The target was a PqqD family protein from a Xanthomonadales bacterium, and the sequence used may be just one domain of it.

Target sequence: MAIGEVNQGGCFELLPGVVWQPLDDGVMLLDTAKGQYFELNPSGSRMFELLLRESSVAAVAERLLIEFDTDLAQLRPDLDALIEELEQAALIRPVRPAESRS

The site combined a strand running from Q36 to L40, the loop residue N41, and a helical face from P77 to A89 bearing the acidic D78, E84 and E85. The binder was a nanobody, numbered here sequentially along its chain rather than by an antibody scheme. Its CDR1 and CDR2 met the helix, while CDR3 ran along the strand.

Starting nanobody: QVQLQESGGGLVQAGGSLRLSCAASGRSISPYTLGWYRQAPGKERELVATIDIYGTTNYADSVRGRFTIARDNAKNTVYLQMNSLNPEDTAVYYCNADSPVMRAGPDADYWGQGTQVTVSS

This is the structural model for those sequences.
Amino acid sequence: MAIGEVNQGGCFELLPGVVWQPLDDGVMLLDTAKGQYFELNPSGSRMFELLLRESSVAAVAERLLIEFDTDLAQLRPDLDALIEELEQAALIRPVRPAESRS
Amino acid sequence: QVQLQESGGGLVQAGGSLRLSCAASGRSISPYTLGWYRQAPGKERELVATIDIYGTTNYADSVRGRFTIARDNAKNTVYLQMNSLNPEDTAVYYCNADSPVMRAGPDADYWGQGTQVTVSS
């Protein structure tokens, strides 16, 4: 995904002014308003990408279980911690339900 | 981001105990590995103890069995209980928060300003 692209369809979305780009071993996120950047390692990068694509955190976890040789008891706390970290850094927010569309 | 402030240091007799606290503000400590480091005059900063998001602890050999790290995510605080102190424990103690998966810029680690512990013989 190119820098500046707003992701669609996921259970989380980037906050305004946050962009991201791939690195060799992960993803970089830039908060353009604060001039701060963040680097995710490979596992965090995959979790981040899926949060922007999948319809729910449960769906993200299901995808990760397919891609990695792990179990839900180990995976889910890691995923929840990353979500909290990304939210606390003001990089992502939950997508509101599409109430008017339904 | 997260701002860390140590407290609880001071002067204590050898064999005594102290409890250090590190209060965090601005952010929850929940997603971070928390640690205590120390630096004596003329020496390099060294690891004392860490506790990860799962509660798994690791200790430097020099403090194992005498020090206990604990985290209280609800109070946004990490503690270091120091027992059986000896003069070699004299140092400035720093708390640290580090993300296992996400780093901010070149100065990514969050550090407190430190608290002095002095153990008299």
């Amino acid at each position: 995904m190119a820098i500046g692209e707003v992701n669609q369809g996921g259970c989380f979305e980037l906050l305004p002014g946050v962009v991201w780009q791939p690195l060799d071993d992960g993803v970089m996120l830039l908060d353009t308003a604060k001039g701060q950047y963040f680097e995710l390692n490979p596992s965090g990068s995959r979790m981040f990408e899926l949060l922007l694509r999948e319809s729910s955190v449960a769906a993200v976890a299901e995808r990760l279980l397919i891609e990695f040789d792990t179990d839900l008891a180990q995976l889910r706390p890691d995923l929840d911690a990353l979500i909290e970290e990304l939210e606390q850094a003001a990089l992502i927010r939950p997508v509101r339900p599409a109430e008017s569309r339904s | 981001q997260v701002q860390l402030q140590e407290s609880g240091g001071g002067l204590v007799q050898a064999g005594g105990s102290l409890r250090l606290s590190c209060a965090a503000s601005g952010r929850s400590i929940s997603p971070y590995t928390l640690g205590w480091y120390r630096q004596a005059p003329g020496k390099e900063r060294e690891l004392v103890a860490t506790i990860d998001i799962y509660g798994t602890t690791n200790y430097a050999d020099s403090v194992r069995g005498r020090f206990t790290i604990a985290r209280d995510n609800a109070k946004n605080t990490v503690y270091l209980q120091m027992n059986s102190l000896n003069p070699e424990d004299t140092a400035v103690y720093y708390c640290n928060a580090d993300s296992p998966v996400m780093r901010a810029g070149p100065d990514a680690d969050y550090w407190g300003q430190g608290t002095q512990v002095t153990v008299s013989s």

All structures and binding outcomes described here were computed predictions, not experimental measurements. Each variant was made from the best design so far and compared with it.

The first variant, Y54N in CDR2, was expected to enhance affinity. The tyrosine had rested against the target's P77 and hydrogen-bonded to D78. Asparagine still touched P77 but bonded to the target's Q74 instead. A smaller side chain may have fitted this edge of the site more easily, and the change was kept.

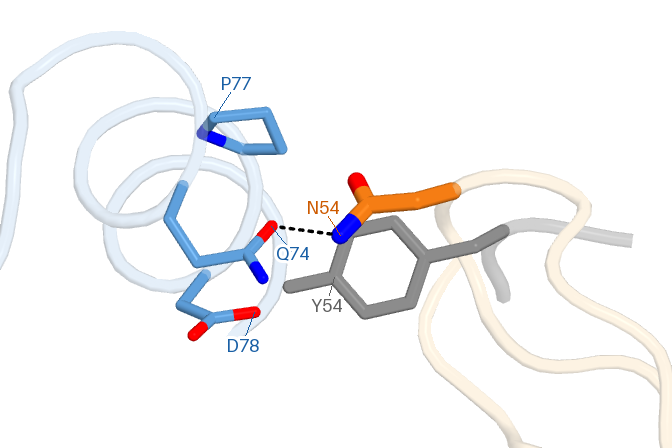
Y54N beside the target's Q74, P77 and D78, with the old side chain gray, the new one orange and target residues blue, as in all close-ups. The close-ups each come from a single predicted structure, whose polar contacts are dashed; some don't hold up in repeat predictions, and the text doesn't count them.

V101F in CDR3 came out ahead in the prediction. Valine had contacted only the target's N41, including through a backbone hydrogen bond. Phenylalanine preserved that bond and reached G44, M47, D78 and L82. Its ring probably buried greasy surface between the target's helices that valine was too short to cover. F101 joined N54 in the best design so far.

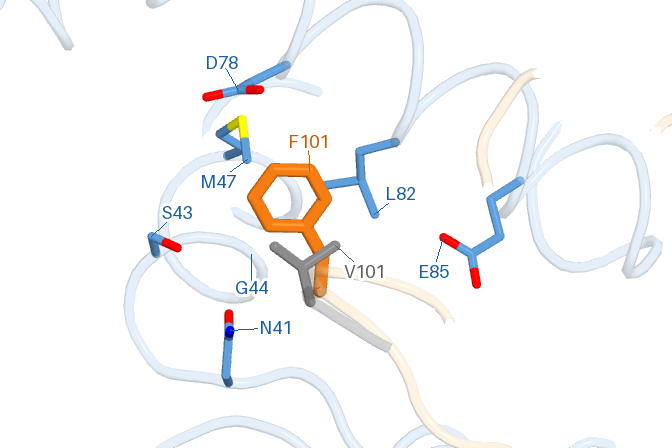
V101F with the target's N41, S43, G44, M47, D78, L82 and E85.

S30D in CDR1 was expected to hurt and was dropped. The serine had hydrogen-bonded to the target's E84, whereas aspartate set a negative charge beside that glutamate. Exchanging a hydrogen bond for repulsion was the likely cost.

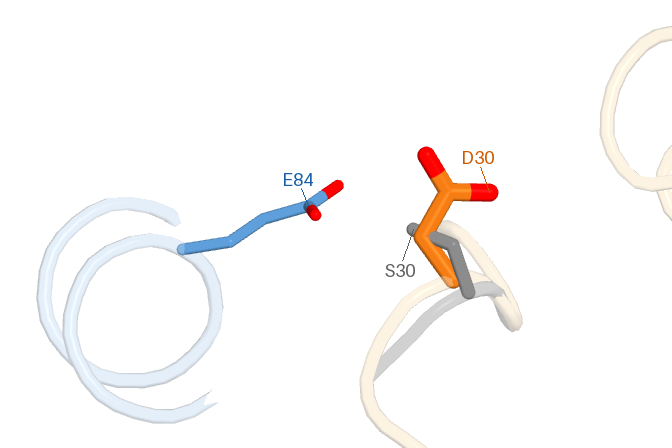
S30D next to the target's E84.

With G105A in CDR3, predicted affinity stayed about level. Glycine had made a backbone hydrogen bond with the target's Y37, and alanine retained it while adding some contact with that residue. There was evidently room for a methyl group but little reward for it, so glycine stayed.

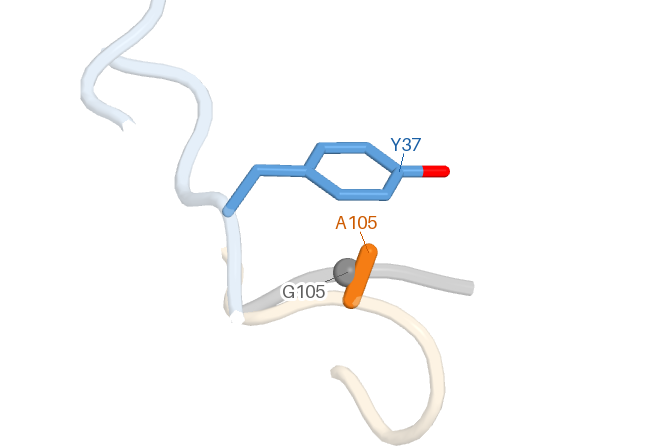
G105A next to the target's Y37.

S99K in CDR3 was expected to reduce affinity sharply. Serine had hydrogen-bonded to the target's E85, and with lysine the complex could not be modelled with confidence. Although a positive charge might seem a natural partner for glutamate, the long side chain probably lacked room where a small hydroxyl had fitted.

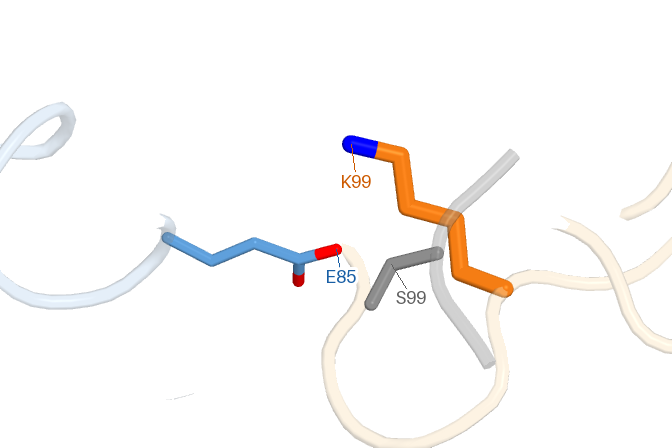
S99K with the target's E85.

P31L in CDR1 fell far behind in the prediction. Proline had nestled against A81, E84 and E85 on the target's helix, and the leucine variant yielded no reliable binding arrangement. Proline is compact and restricts the backbone, so leucine may have spoiled either the close fit or the shape of the loop.

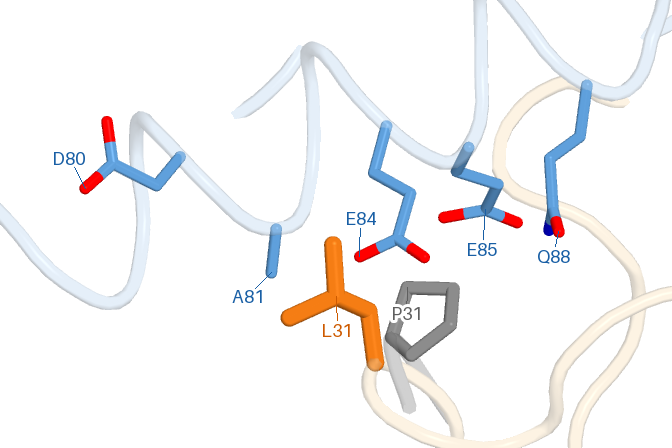
P31L, laid onto the earlier design's pose, with the target's D80, A81, E84, E85 and Q88.

The paired changes Y32T+P106A were expected to hurt. In CDR1, Y32 had leaned on the target's E85, which threonine only grazed. In CDR3, P106 had lain against the target's Y37, while alanine found no lasting contact. A new salt bridge from the binder's R27 to E85 apparently did not make up for the lost packing. The cost could not be assigned to either change alone, and neither was kept.

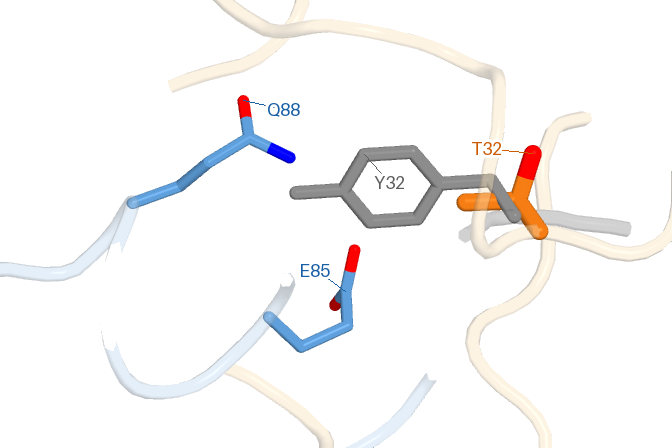
The Y32T change with the target's E85 and Q88.

For S99I, the prediction was a large loss of affinity. Isoleucine touched the target's E85 but could not hydrogen-bond to it, and the nanobody shifted. The binder's S28 lost its backbone bond to the target's Q88, S30 its bond to E84, and P31 its contact with A81. In exchange, the binder's Q1 and Y32 bonded to Q88 and E85 respectively, and F101 met the target's S43. Together with the lysine variant, this suggested that position 99 needed a small polar residue to keep CDR1 seated.

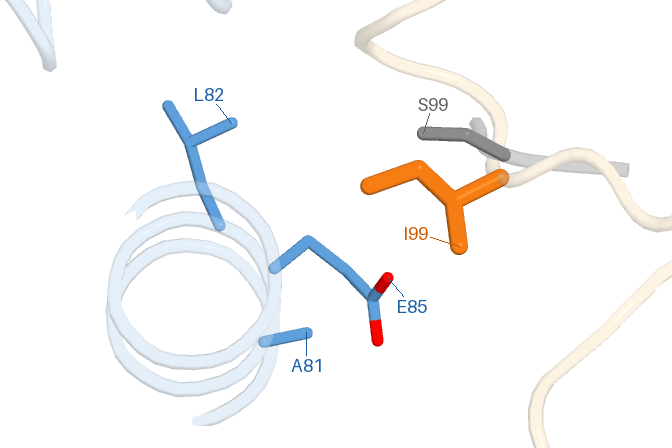
S99I with the target's A81, L82 and E85.

P106R was expected to make little difference and was not adopted. Arginine only brushed the target's Y37, on which proline had rested. That packing therefore seemed dispensable, at least with arginine in its place.

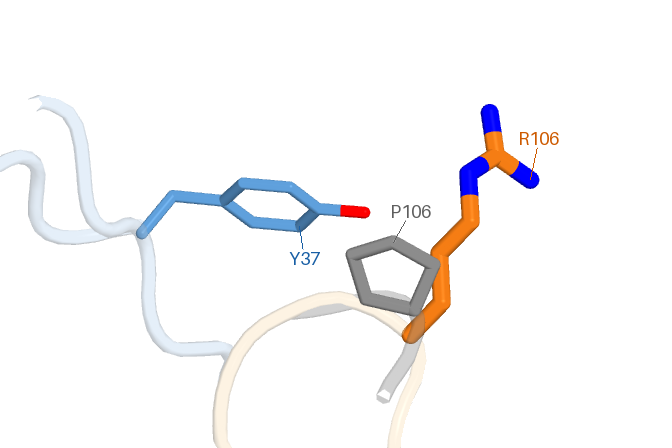
P106R next to the target's Y37.

N54I came out roughly even in the prediction. In the best design so far, the asparagine was by now only lightly touching the target's Q74 and P77, and isoleucine settled against P77. Since polar and nonpolar residues served equally, the earlier gain may have owed more to removing tyrosine than to bonding with Q74. Asparagine remained.

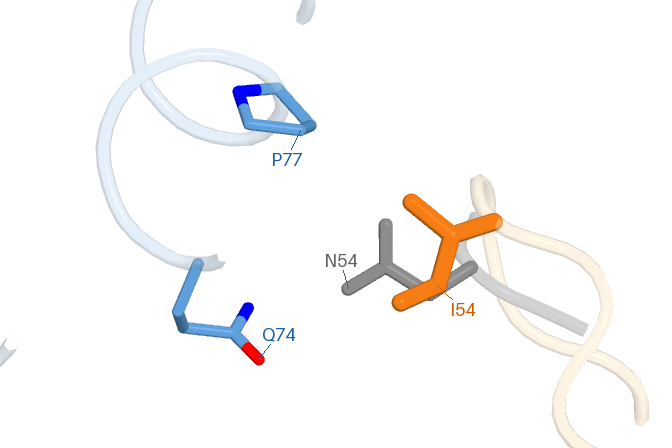
N54I with the target's Q74 and P77.

F101R left the expected affinity essentially unchanged. Arginine kept the backbone bond with the target's N41 and the contact with L82, gave up the ring's packing on G44, M47 and D78, and formed salt bridges with D78 and E85. The binder's M102 also lost touch with the target's L91. Charge pairing seemed to offset the lost packing, as could happen in a greasy hollow with an acidic rim. Phenylalanine was retained.

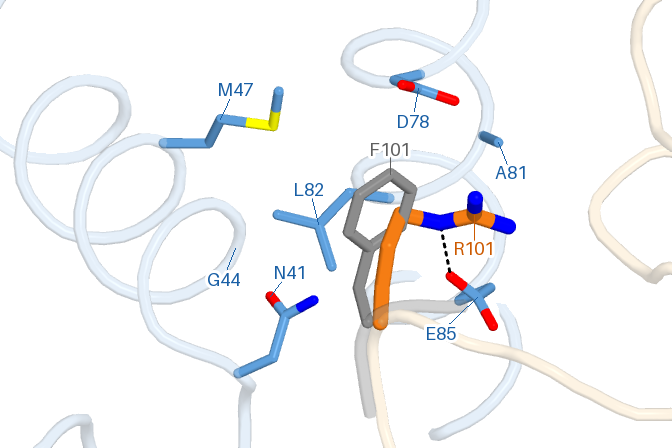
F101R with the target's N41, G44, M47, D78, A81, L82 and E85.

F101G was expected to hurt severely. With the ring gone, no trustworthy model of the complex emerged. Glycine offered nothing to lay against the target's M47 and L82, and its flexibility may also have loosened the stretch of CDR3 that bonded to N41.

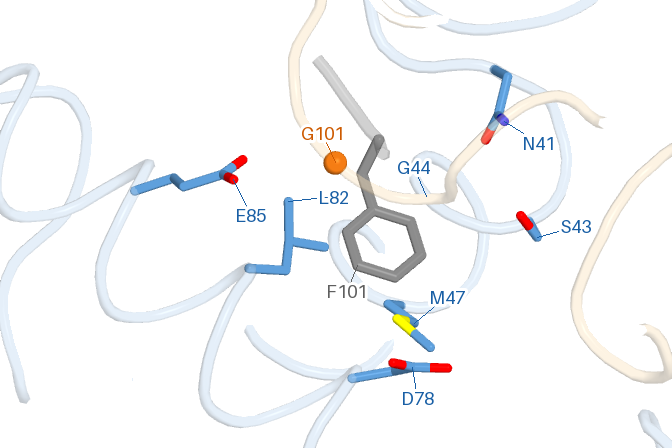
F101G with the target's N41, S43, G44, M47, D78, L82 and E85.

F101S came out behind in the prediction, though by less than glycine. Serine held the backbone bond with the target's N41 but lost all of the ring's packing. Across this position, the long phenylalanine and arginine outdid valine, serine and glycine, suggesting that reach toward the target's D78 and L82 mattered.

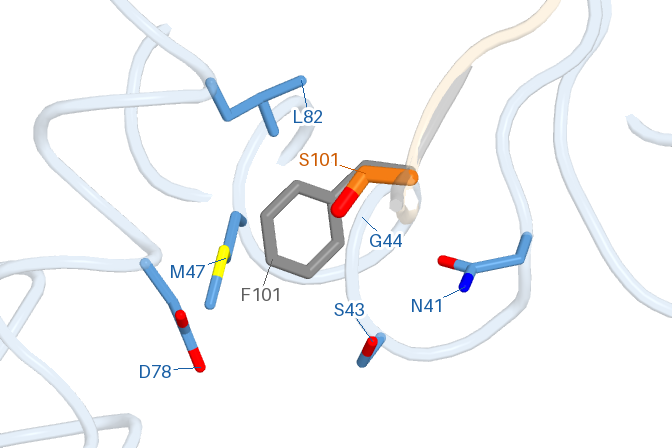
F101S with the target's N41, S43, G44, M47, D78 and L82.

A steep drop in affinity was predicted for P31T. Threonine still met the target's A81 and E84 but no longer E85, a difference that hardly explained so large a loss. As leucine had also fared badly, proline's ring and its hold on the CDR1 backbone were probably what counted.

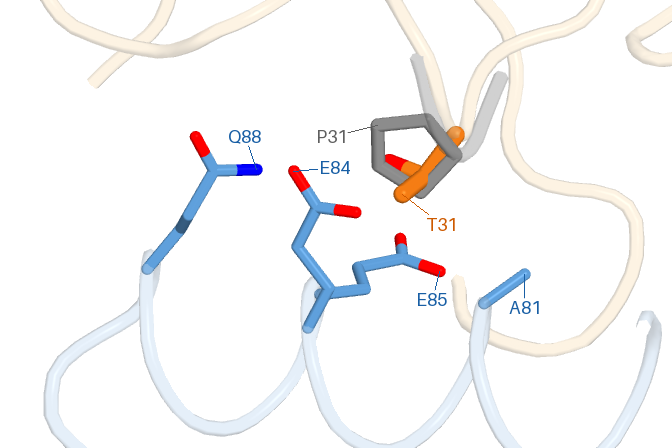
P31T with the target's A81, E84, E85 and Q88.

M102L+G105A, both in CDR3, was expected neither to help nor to hurt. Methionine had spanned the target's F38, L40, E85, L86 and L91, of which leucine reached only L40 and E85. A105 lost the backbone bond with the target's Y37 and lay against F38, which the binder's A104 no longer touched. Meanwhile the binder's F101 gained contact with the target's A81, and the binder's R103 engaged the target's D25 through a salt bridge and a hydrogen bond to its backbone. Gains and losses may have cancelled, and the pair was set aside.

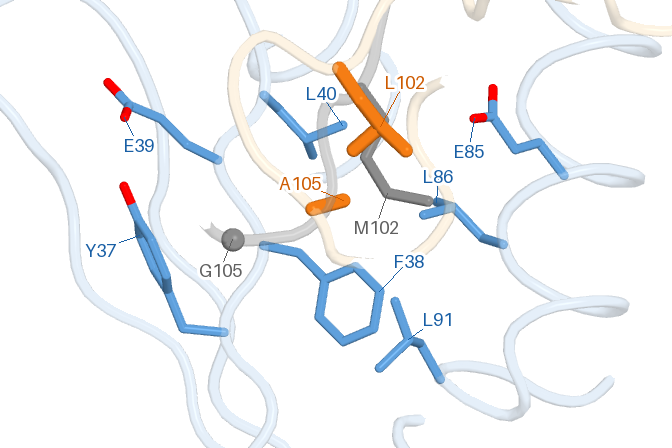
M102L+G105A with the target's Y37, F38, E39, L40, E85, L86 and L91.

P100K in CDR3 was expected to help. Proline had contributed a backbone hydrogen bond to the target's N41. Lysine preserved it, lay along the target's D78 and formed a salt bridge with that residue. Unlike lysine at position 99, it apparently had space to reach an acidic partner, and it was carried forward.

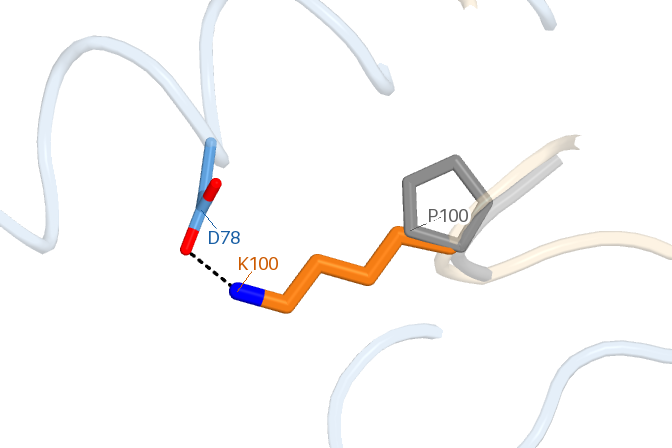
P100K next to the target's D78.

M102F+D107E, again in CDR3, came out ahead in the prediction and was kept. Phenylalanine covered the same target residues as methionine, F38, L40, E85, L86 and L91, perhaps more snugly with its rigid ring. D107 had made no stable contact, whereas the longer glutamate reached the target's F38 and A89, despite nearing the like charge of E85. The binder's R103 gained a salt bridge with the target's D25 and packing against E39 and L40, while the binder's A104 left F38 and G105 lost its backbone bond with Y37. Neither change was tested alone, so the gain belonged to the pair.

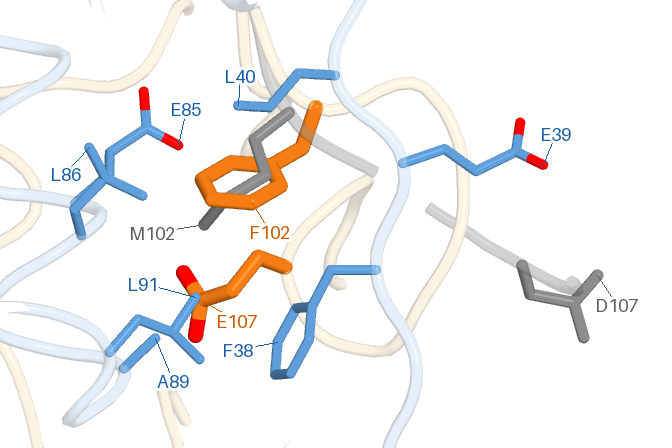
M102F+D107E with the target's F38, E39, L40, E85, L86, A89 and L91.

The best design overall thus carried Y54N+P100K+V101F+M102F+D107E. It came out far ahead of the starting nanobody in the prediction, and its interface was modelled with confidence.

Final nanobody: QVQLQESGGGLVQAGGSLRLSCAASGRSISPYTLGWYRQAPGKERELVATIDINGTTNYADSVRGRFTIARDNAKNTVYLQMNSLNPEDTAVYYCNADSKFFRAGPEADYWGQGTQVTVSS

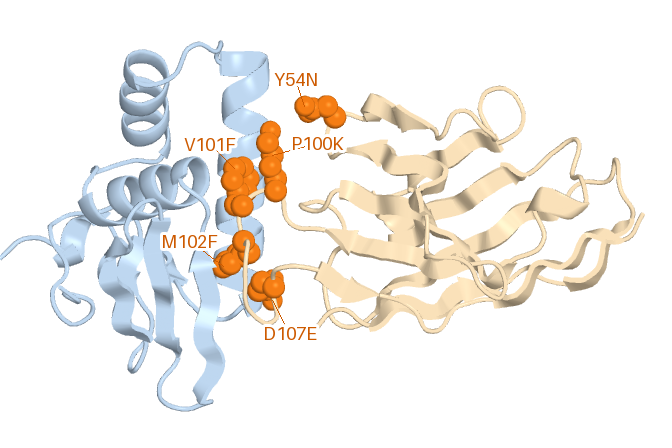
The whole final complex, with the target pale blue, the binder pale orange and side chains that differ from the start as orange spheres.

Taken together, the predictions favored a CDR3 that made backbone hydrogen bonds with the target's E39 and N41 while filling the neighboring hydrophobic surfaces. Binder position 101 needed a long side chain, either phenylalanine against the target's M47 and L82 or arginine reaching D78 and E85. Position 102 suited a hydrophobic residue against the target's F38, L40, L86 and L91, with phenylalanine accompanying E107 in the best design. Positive charges sat well where they could reach acidic target residues, as the binder's K100 did with D78 and R103 with D25 and E39.

Against the helix, the predictions favored keeping the binder's P31 and the small hydroxyls of S30 and S99, which bonded to the target's E84 and E85 respectively. Binder positions 54, 105 and 106 were more forgiving, although tyrosine was less favored at 54. The changes to avoid were a negative charge at 30, bulk at 99, replacement of the proline at 31, and a short side chain at 101.